# Computational notebook: a three-helix minibinder against a DUF2237 domain-containing protein

The target is the DUF2237 domain-containing protein from Acinetobacter.

Target sequence: MSIHPDPAINRLNVLGEPLSSCCFDPITGYFRNGFCHTATTDLGQHTVCAQMTSEFLSFSQKTGNDLITPLPEVGFPGLKPGDFWCICVTRWVEAYQEGFAPPVKVQACHQAMLSYVPLDVIMEYAV
Starting binder, the first baseline: QNLTVKEAKEVIEREYERIALREEKGKITNIEAIRIFKEVLDEFKGYPEIDHEKILIEFAYNVI

Backbone model:
């Protein structure tokens, strides 16, 4: 399987500006390049740069999206409150529907997030 | 092994998508999905041309 940014998919954020980096420590992104870039191969659409809260991490673990447990065999360190991570957009929506959505770094959220979440809702969670 | 390298990669890609979809639909957790996909890759250890460790990492990146 090939993992690189798809040239046909833009690198703009939800504001229509060049996508800002999300986080390099822990290094995040579908391509593990620190950006919430996406591609057609990114089935989860890791487009949301979210700041982890204890509430979201606990909710996410209970719903089958365990971001806490380290997986050293695949280079995943496990996340703690305060860490930024490019999460799947549908996982953000799921949390939002239940009242557990984490805040987001708006400039680092890929424009594709807008297919799922209106901008005014995204801006309510801006950090 | 009866499959060509290309055919083996096609099977792996099909299993990748099937397992990722089950995780997306909440049928299995992301940790379970990684374990299950690893078991699939283990069936293809007889194909040294296939980098199953890299593919496992790429799958994990998709469900984490």
């Amino acid at each position: 399987m090939s993992i690189h940014p798809d040239p046909a998919i833009n690198r703009l954020n939800v504001l229509g500006e060049p996508l800002s980096s999300c986080c390099f420590d822990p290094i995040t992104g579908y391509f593990r390049n620190g950006f919430c870039h996406t591609a057609t191969t990114d089935l989860g659409q890791h487009t949301v740069c979210a700041q982890m809260t204890s509430e979201f991490l606990s909710f996410s673990q209970k719903t089958g999206n365990d971001l806490i447990t380290p997986l050293p065999e695949v280079g995943f360190p496990g996340l703690k409150p305060g860490d930024f991570w490019c999460i799947c957009v549908t996982r953000w929506v799921e949390a939002y529907q239940e009242g557990f959505a984490p805040p987001v770094k708006v400039q680092a959220c890929h424009q594709a997030m807008l297919s799922y979440v209106p901008l005014d809702v995204i801006m309510e969670y801006a950090v | 092994q009866n499959l060509t390298v290309k055919e083996a990669k096609e099977v792996i890609e099909r299993e990748y998508e099937r397992i990722a979809l089950r995780e997306e639909k909440g049928k299995i957790t992301n940790i379970e999905a990684i374990r299950i996909f690893k078991e699939v890759l283990d069936e293809f250890k007889g194909y040294p041309e296939i980098d199953h460790e890299k593919i496992l990492i790429e799958f994990a990146y998709n469900v984490i």

Every structure and every outcome below was computed by a model; none was measured in an experiment.

## Helix 1, helix 2 and the C-terminal end

Scored the A20V + I31S variant; predicted verdict: detrimental. The baseline stayed as it was. In helix 2, I31 had packed against the target's D66 and L71, and S31 held no steady contact. In helix 1, V20 gained packing on the target's L43, which A20 had only grazed. Serine is small and polar, so lost greasy contact at 31 is a likely reason, though the two substitutions were not separated.

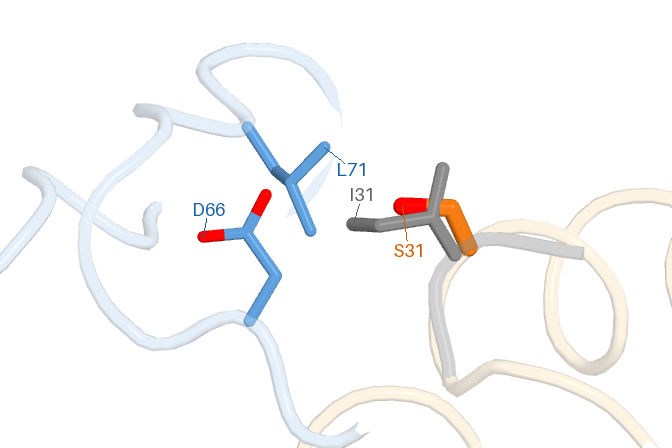
Close-up of I31S with the target's D66 and L71; the old side chain is gray, the new one orange and the target's residues blue. Throughout, dashed lines are the polar contacts of just the one model drawn; the text counts only contacts that most of the models share.

I64S and its consequence for complex formation with the target: a predicted loss, so the baseline was kept. I64, the last residue of the binder, had packed on the target's F76 and W85, with its backbone hydrogen-bonded to W85. S64 lost all of that, and its backbone bonded to N65 instead. The binder's Y61 picked up contacts with G75 and F76, but these did not make up the difference. Serine probably offers too little hydrophobic surface for two aromatic neighbors.

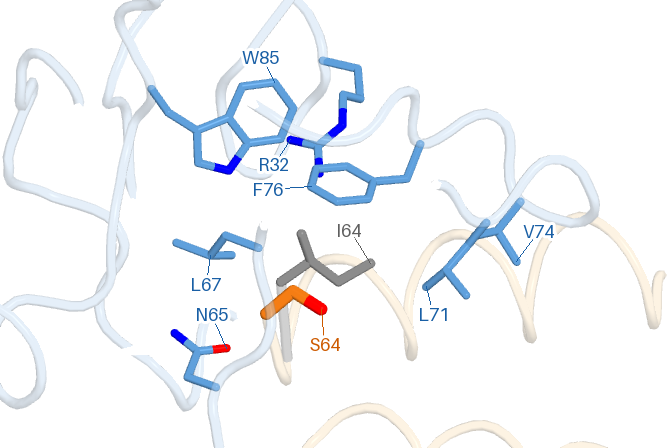
Close-up of I64S with the target's R32, N65, L67, L71, V74, F76 and W85.

## The start of helix 2 and the end of helix 3

When N30R was modeled, the complex with the target was strongly destabilized, and the baseline did not change. N30 opens helix 2 and was densely bonded: backbone to backbone with the target's G64, and through its side chain to N65 and to the backbone of D66. R30 could not be placed with any confidence. Arginine is much longer and carries a charge, so it may simply not fit where asparagine did.

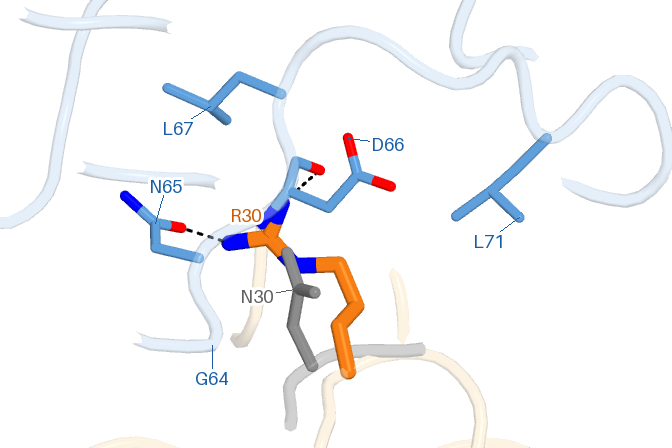
Close-up of N30R with the target's G64, N65, D66, L67 and L71.

The predicted binding outcome for N30D + E58K, with the baseline as the point of comparison, was a loss; neither substitution was carried forward. D30 kept the backbone bond to G64 and the side-chain bond to the backbone of D66, but not the hydrogen bond to N65. In helix 3, K58 packed on the target's Y30, where E58 had packed on I3. A negative charge beside the target's D66 may have been unwelcome, but the pair was tested together, so the blame cannot be assigned.

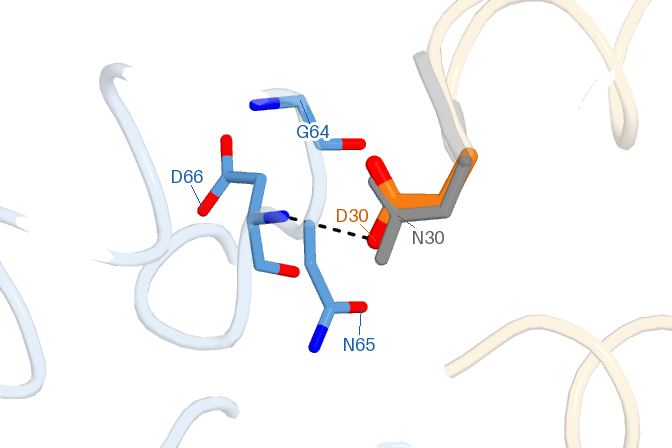
Close-up of N30D with the target's G64, N65 and D66.

Scored the Y61K variant; predicted verdict: beneficial. K61 became part of the baseline. This position lies near the end of helix 3, where Y61 had packed on the target's R32. K61 packed on R32 as well, and I64 lost its packing on W85. These contacts do not explain the gain, particularly as lysine and arginine carry the same charge.

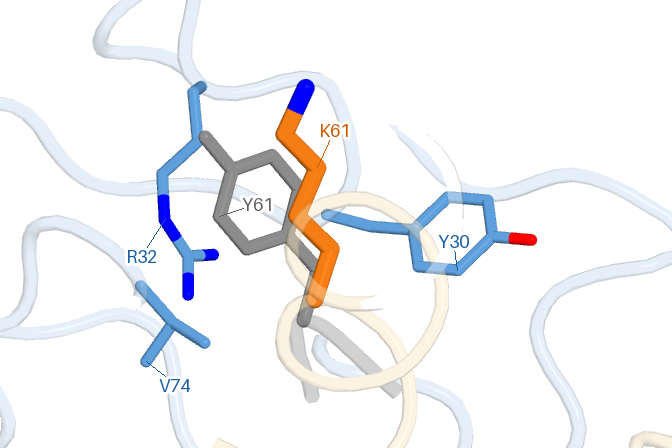
Close-up of Y61K with the target's Y30, R32 and V74.

## Helix 1 and the turn into helix 2

E24H and its consequence for complex formation with the target: a large predicted loss, and the baseline stood. E24 sits late in helix 1 and had only brushed the target's L43; H24 made no steady contact at all. So small a change in contacts does not account for so large a drop. The bulkier, ring-shaped side chain may have disturbed the fit, but that is only a guess.

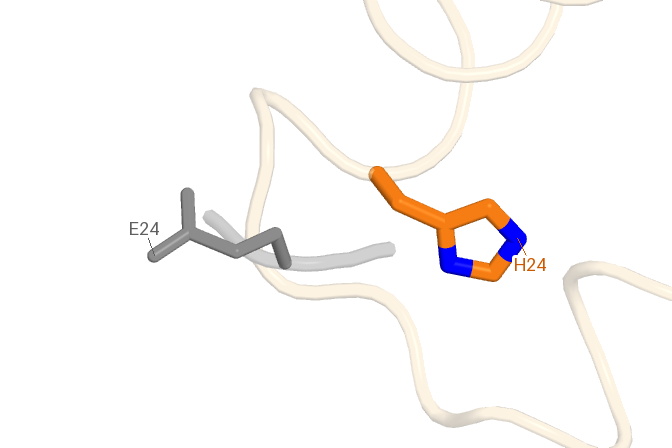
Close-up of E24H, with the old binder laid onto the new pose and no target residue near enough to be drawn.

When N30K + K61D was modeled, the complex with the target was strongly destabilized, and the baseline was retained. N30 had again been bonded to G64 and D66 and packed on N65, while K61 had packed on R32. Neither K30 nor D61 could be placed with confidence. Lysine, like arginine, is long and charged, which may suit position 30 poorly, but the double substitution leaves the share of each unknown.

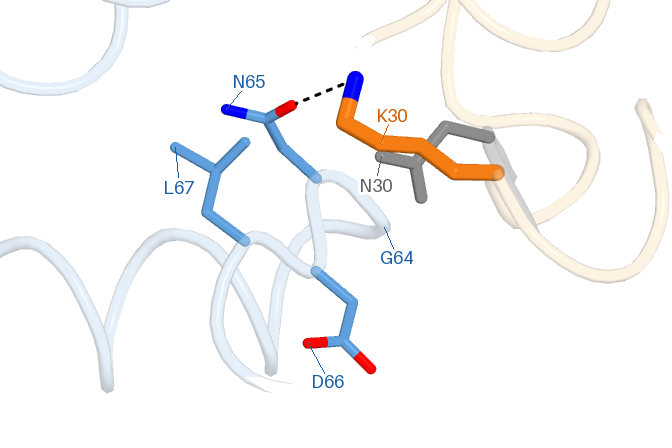
Close-up of N30K with the target's G64, N65, D66 and L67.

The predicted binding outcome for T29S + I31L, with the baseline as the point of comparison, was a gain, and both substitutions were carried forward. S29, in the loop before helix 2, packed on the target's G64 just as T29 had. L31 packed on D66 and L71, the same partners I31 had used. Both swaps kept the character of the side chain, and the contacts do not show where the improvement came from or which substitution supplied it.

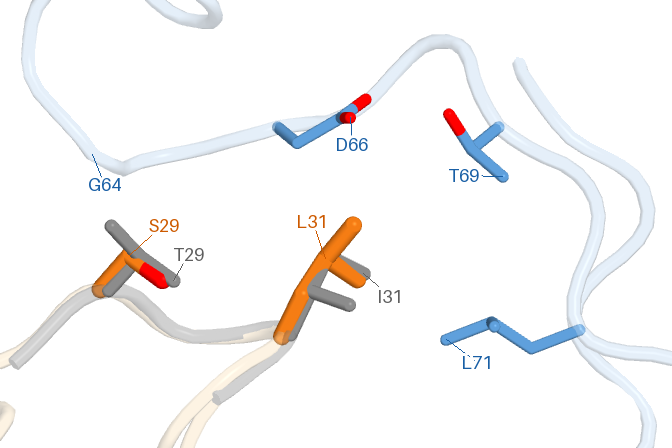
Close-up of I31L and T29S with the target's G64, D66, T69 and L71.

## The charged and polar edge

Scored the E24Q variant; predicted verdict: inconsequential. The baseline kept E24. Both side chains only skimmed the target's L43 and G44, with Q24 also coming near T90, and the binder's L21 gained packing on L43. Glutamine is about the size of glutamate but uncharged, so the negative charge itself seems to matter little here.

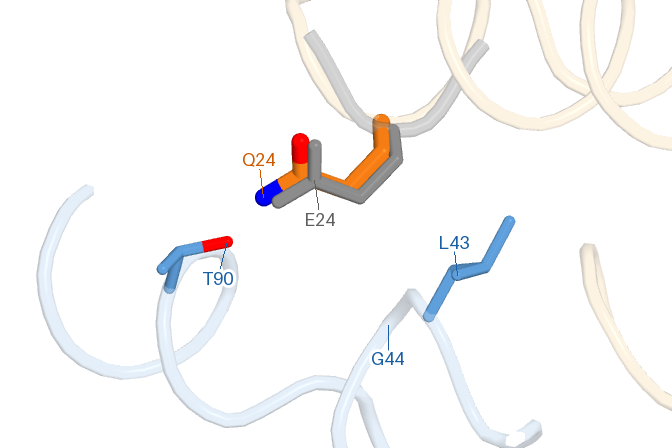
Close-up of E24Q with the target's L43, G44 and T90.

Y16F + K38Y and its consequence for complex formation with the target: a predicted loss, with the baseline unchanged. In helix 1, neither Y16 nor F16 held a steady contact. In helix 2, K38 had packed on the target's E73; Y38 packed there too and added a hydrogen bond. The extra bond did not rescue the variant. Giving up a positive charge beside an acidic residue is a possible reason, but the two substitutions were not tested apart.

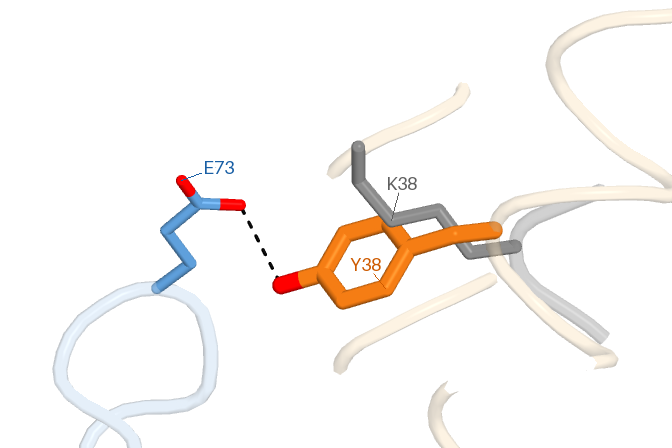
Close-up of K38Y with the target's E73.

When E23Q was modeled, the complex with the target was destabilized, and E23 stayed in the baseline. E23, in helix 1, had lain loosely beside the target's G64 and R91. Q23 stayed near both and also approached N65, while the binder's Y16 gained packing on I3. Since the contacts hardly suffered, the likeliest reason is charge: glutamine is neutral and cannot attract the positive R91 as glutamate does.

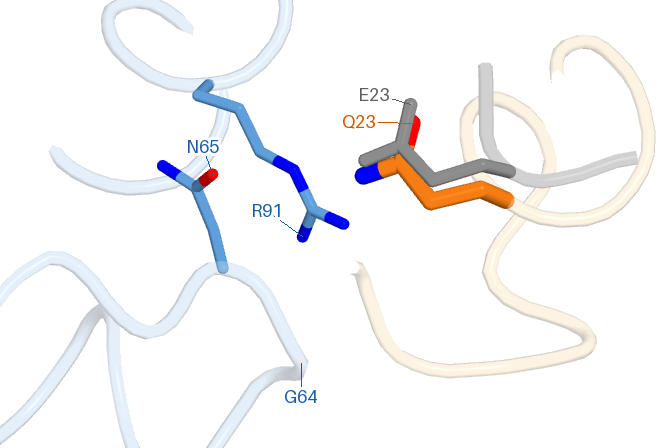
Close-up of E23Q with the target's G64, N65 and R91.

## Position 62 and the middle of helix 2

The predicted binding outcome for N62F, with the baseline as the point of comparison, was a large loss; the substitution was dropped. N62 lies near the end of helix 3, where it had packed on the target's Y30 and hydrogen-bonded through its side chain to the backbone of T41. F62 packed on Y30 and L43, and its backbone bonded to H46, but the side-chain bond to T41 was gone. Phenylalanine has no polar group with which to replace it, which probably counted for more than the added packing.

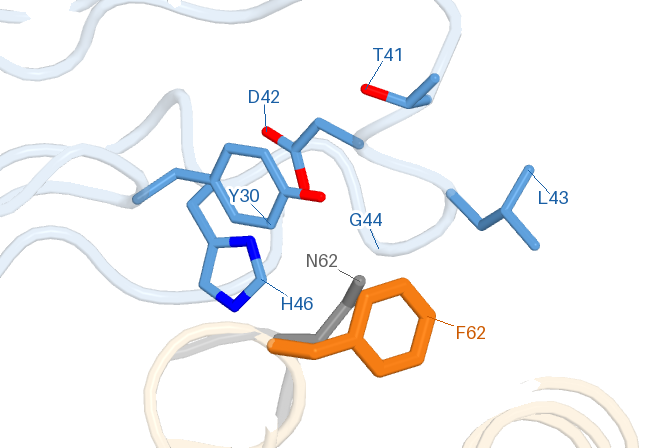
Close-up of N62F with the target's Y30, T41, D42, L43, G44 and H46.

Scored the N62Q variant; predicted verdict: beneficial. Q62 joined the baseline. Its side chain hydrogen-bonded to Y30 and to the backbone of both T41 and L43, it packed on L43, and its backbone bonded to H46. Glutamine has the same amide group as asparagine on a longer side chain, and the extra reach probably let it serve more of this polar loop.

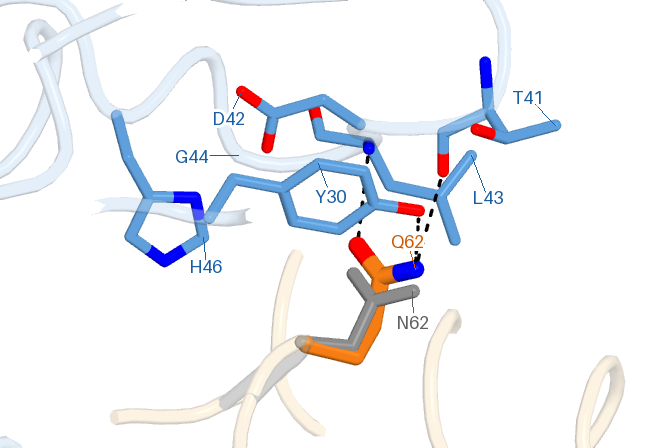
Close-up of N62Q with the target's Y30, T41, D42, L43, G44 and H46.

I34V and its consequence for complex formation with the target: no predicted difference, and the baseline kept I34. This helix 2 residue had only grazed the target's L71, whereas V34 packed on it; elsewhere, I64 lost its packing on W85. Isoleucine and valine are both hydrophobic and close in size, which fits the even result.

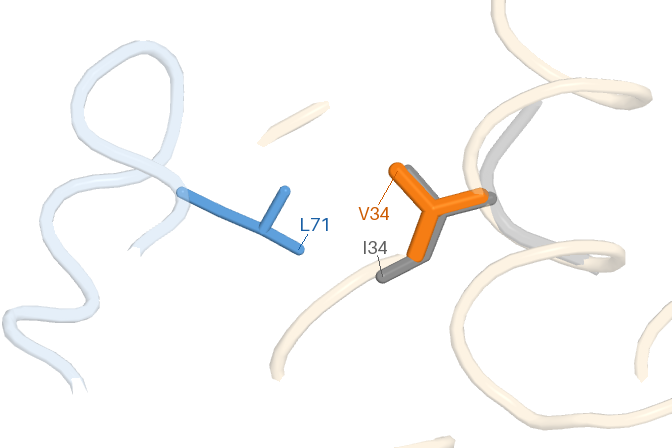
Close-up of I34V with the target's L71.

## Back across the three helices

When E24Q + Q62K was modeled, the complex with the target was destabilized, so the baseline held. Q24 packed on L43 just as E24 had. K62 kept hydrogen bonds to Y30 and the backbone of T41 but lost the bond to the backbone of L43, the packing on L43 and the backbone bond to H46. Lysine has no amide group, which may be why it served this loop less fully. E24Q alone had made no difference earlier, so suspicion falls on Q62K, without proof.

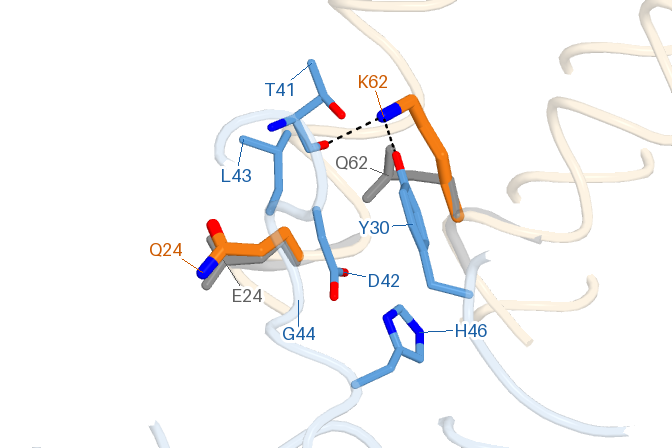
Close-up of Q62K and E24Q with the target's Y30, T41, D42, L43, G44 and H46.

The predicted binding outcome for N30L, with the baseline as the point of comparison, was a loss, and N30 was retained. L30 kept the backbone bond to G64 and packed on N65, but the side-chain bond to the backbone of D66 disappeared, as did L31's packing on D66. Gains elsewhere, including a salt bridge from E23 to R91, did not compensate. Leucine cannot form side-chain hydrogen bonds, a likely handicap here.

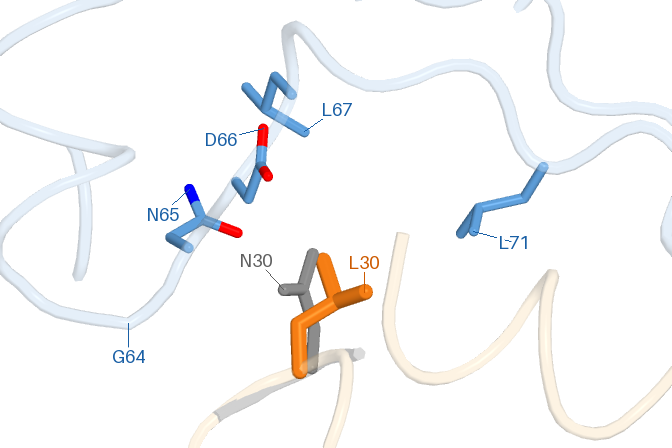
Close-up of N30L with the target's G64, N65, D66, L67 and L71.

Scored the L56P variant; predicted verdict: detrimental. L56 remained in the baseline. In helix 3, L56 had packed on the target's V74, which P56 scarcely reached. The E23 salt bridge to R91 and a bond from Q62 to the backbone of G44 both appeared, yet the variant still fell short. Proline is smaller than leucine and tends to disrupt helices, so either effect may have contributed.

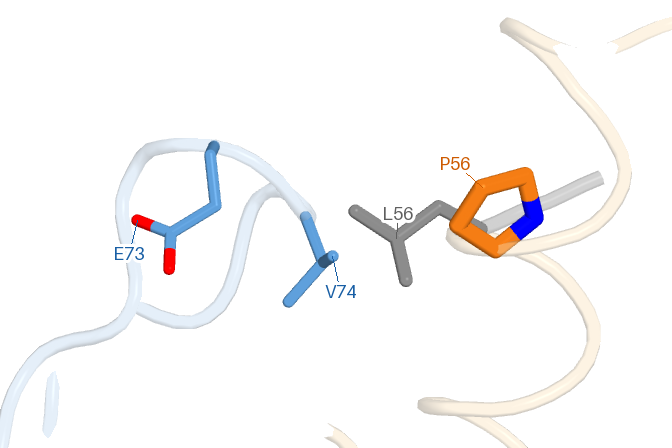
Close-up of L56P with the target's E73 and V74.

The best design overall was therefore the baseline carrying T29S, I31L, Y61K and N62Q, predicted to be far better than the start.

Final binder: QNLTVKEAKEVIEREYERIALREEKGKISNLEAIRIFKEVLDEFKGYPEIDHEKILIEFAKQVI

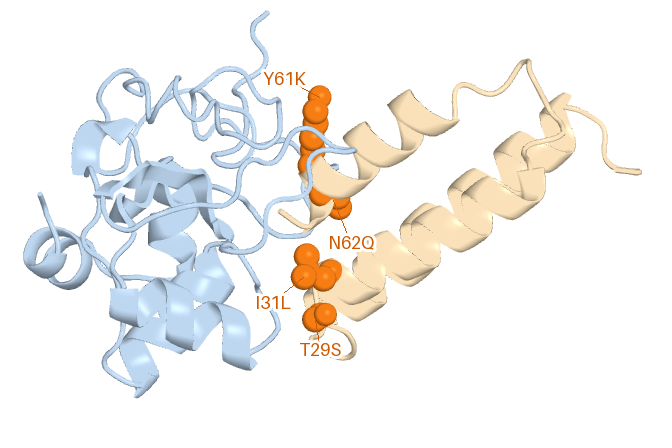
The whole final complex, with the target pale blue, the binder pale orange and the side chains that differ from the start shown as orange spheres.

## What this target wants from a binder

The predictions favor asparagine at position 30, where the target's G64, N65 and D66 meet the start of helix 2. Every replacement tried there scored worse, though aspartate and lysine were tested only alongside other changes. Long charged side chains look like the ones to avoid.

Position 62 favors a polar side chain with reach. Glutamine did best beside Y30, T41, L43 and H46, phenylalanine did badly, and lysine probably falls short.

Hydrophobic residues suit the places that meet greasy surface: leucine at 31 against L71, leucine at 56 against V74, and isoleucine at 64 against F76 and W85. Serine at 64 and proline at 56 are best avoided, and serine at 31 probably is too. At 34, isoleucine and valine serve equally well.

Charge calls for more caution. Glutamate at 23 is favored near R91. Position 24 tolerates glutamate or glutamine, but not histidine. Lysine at 61 is favored over tyrosine for reasons the contacts do not reveal.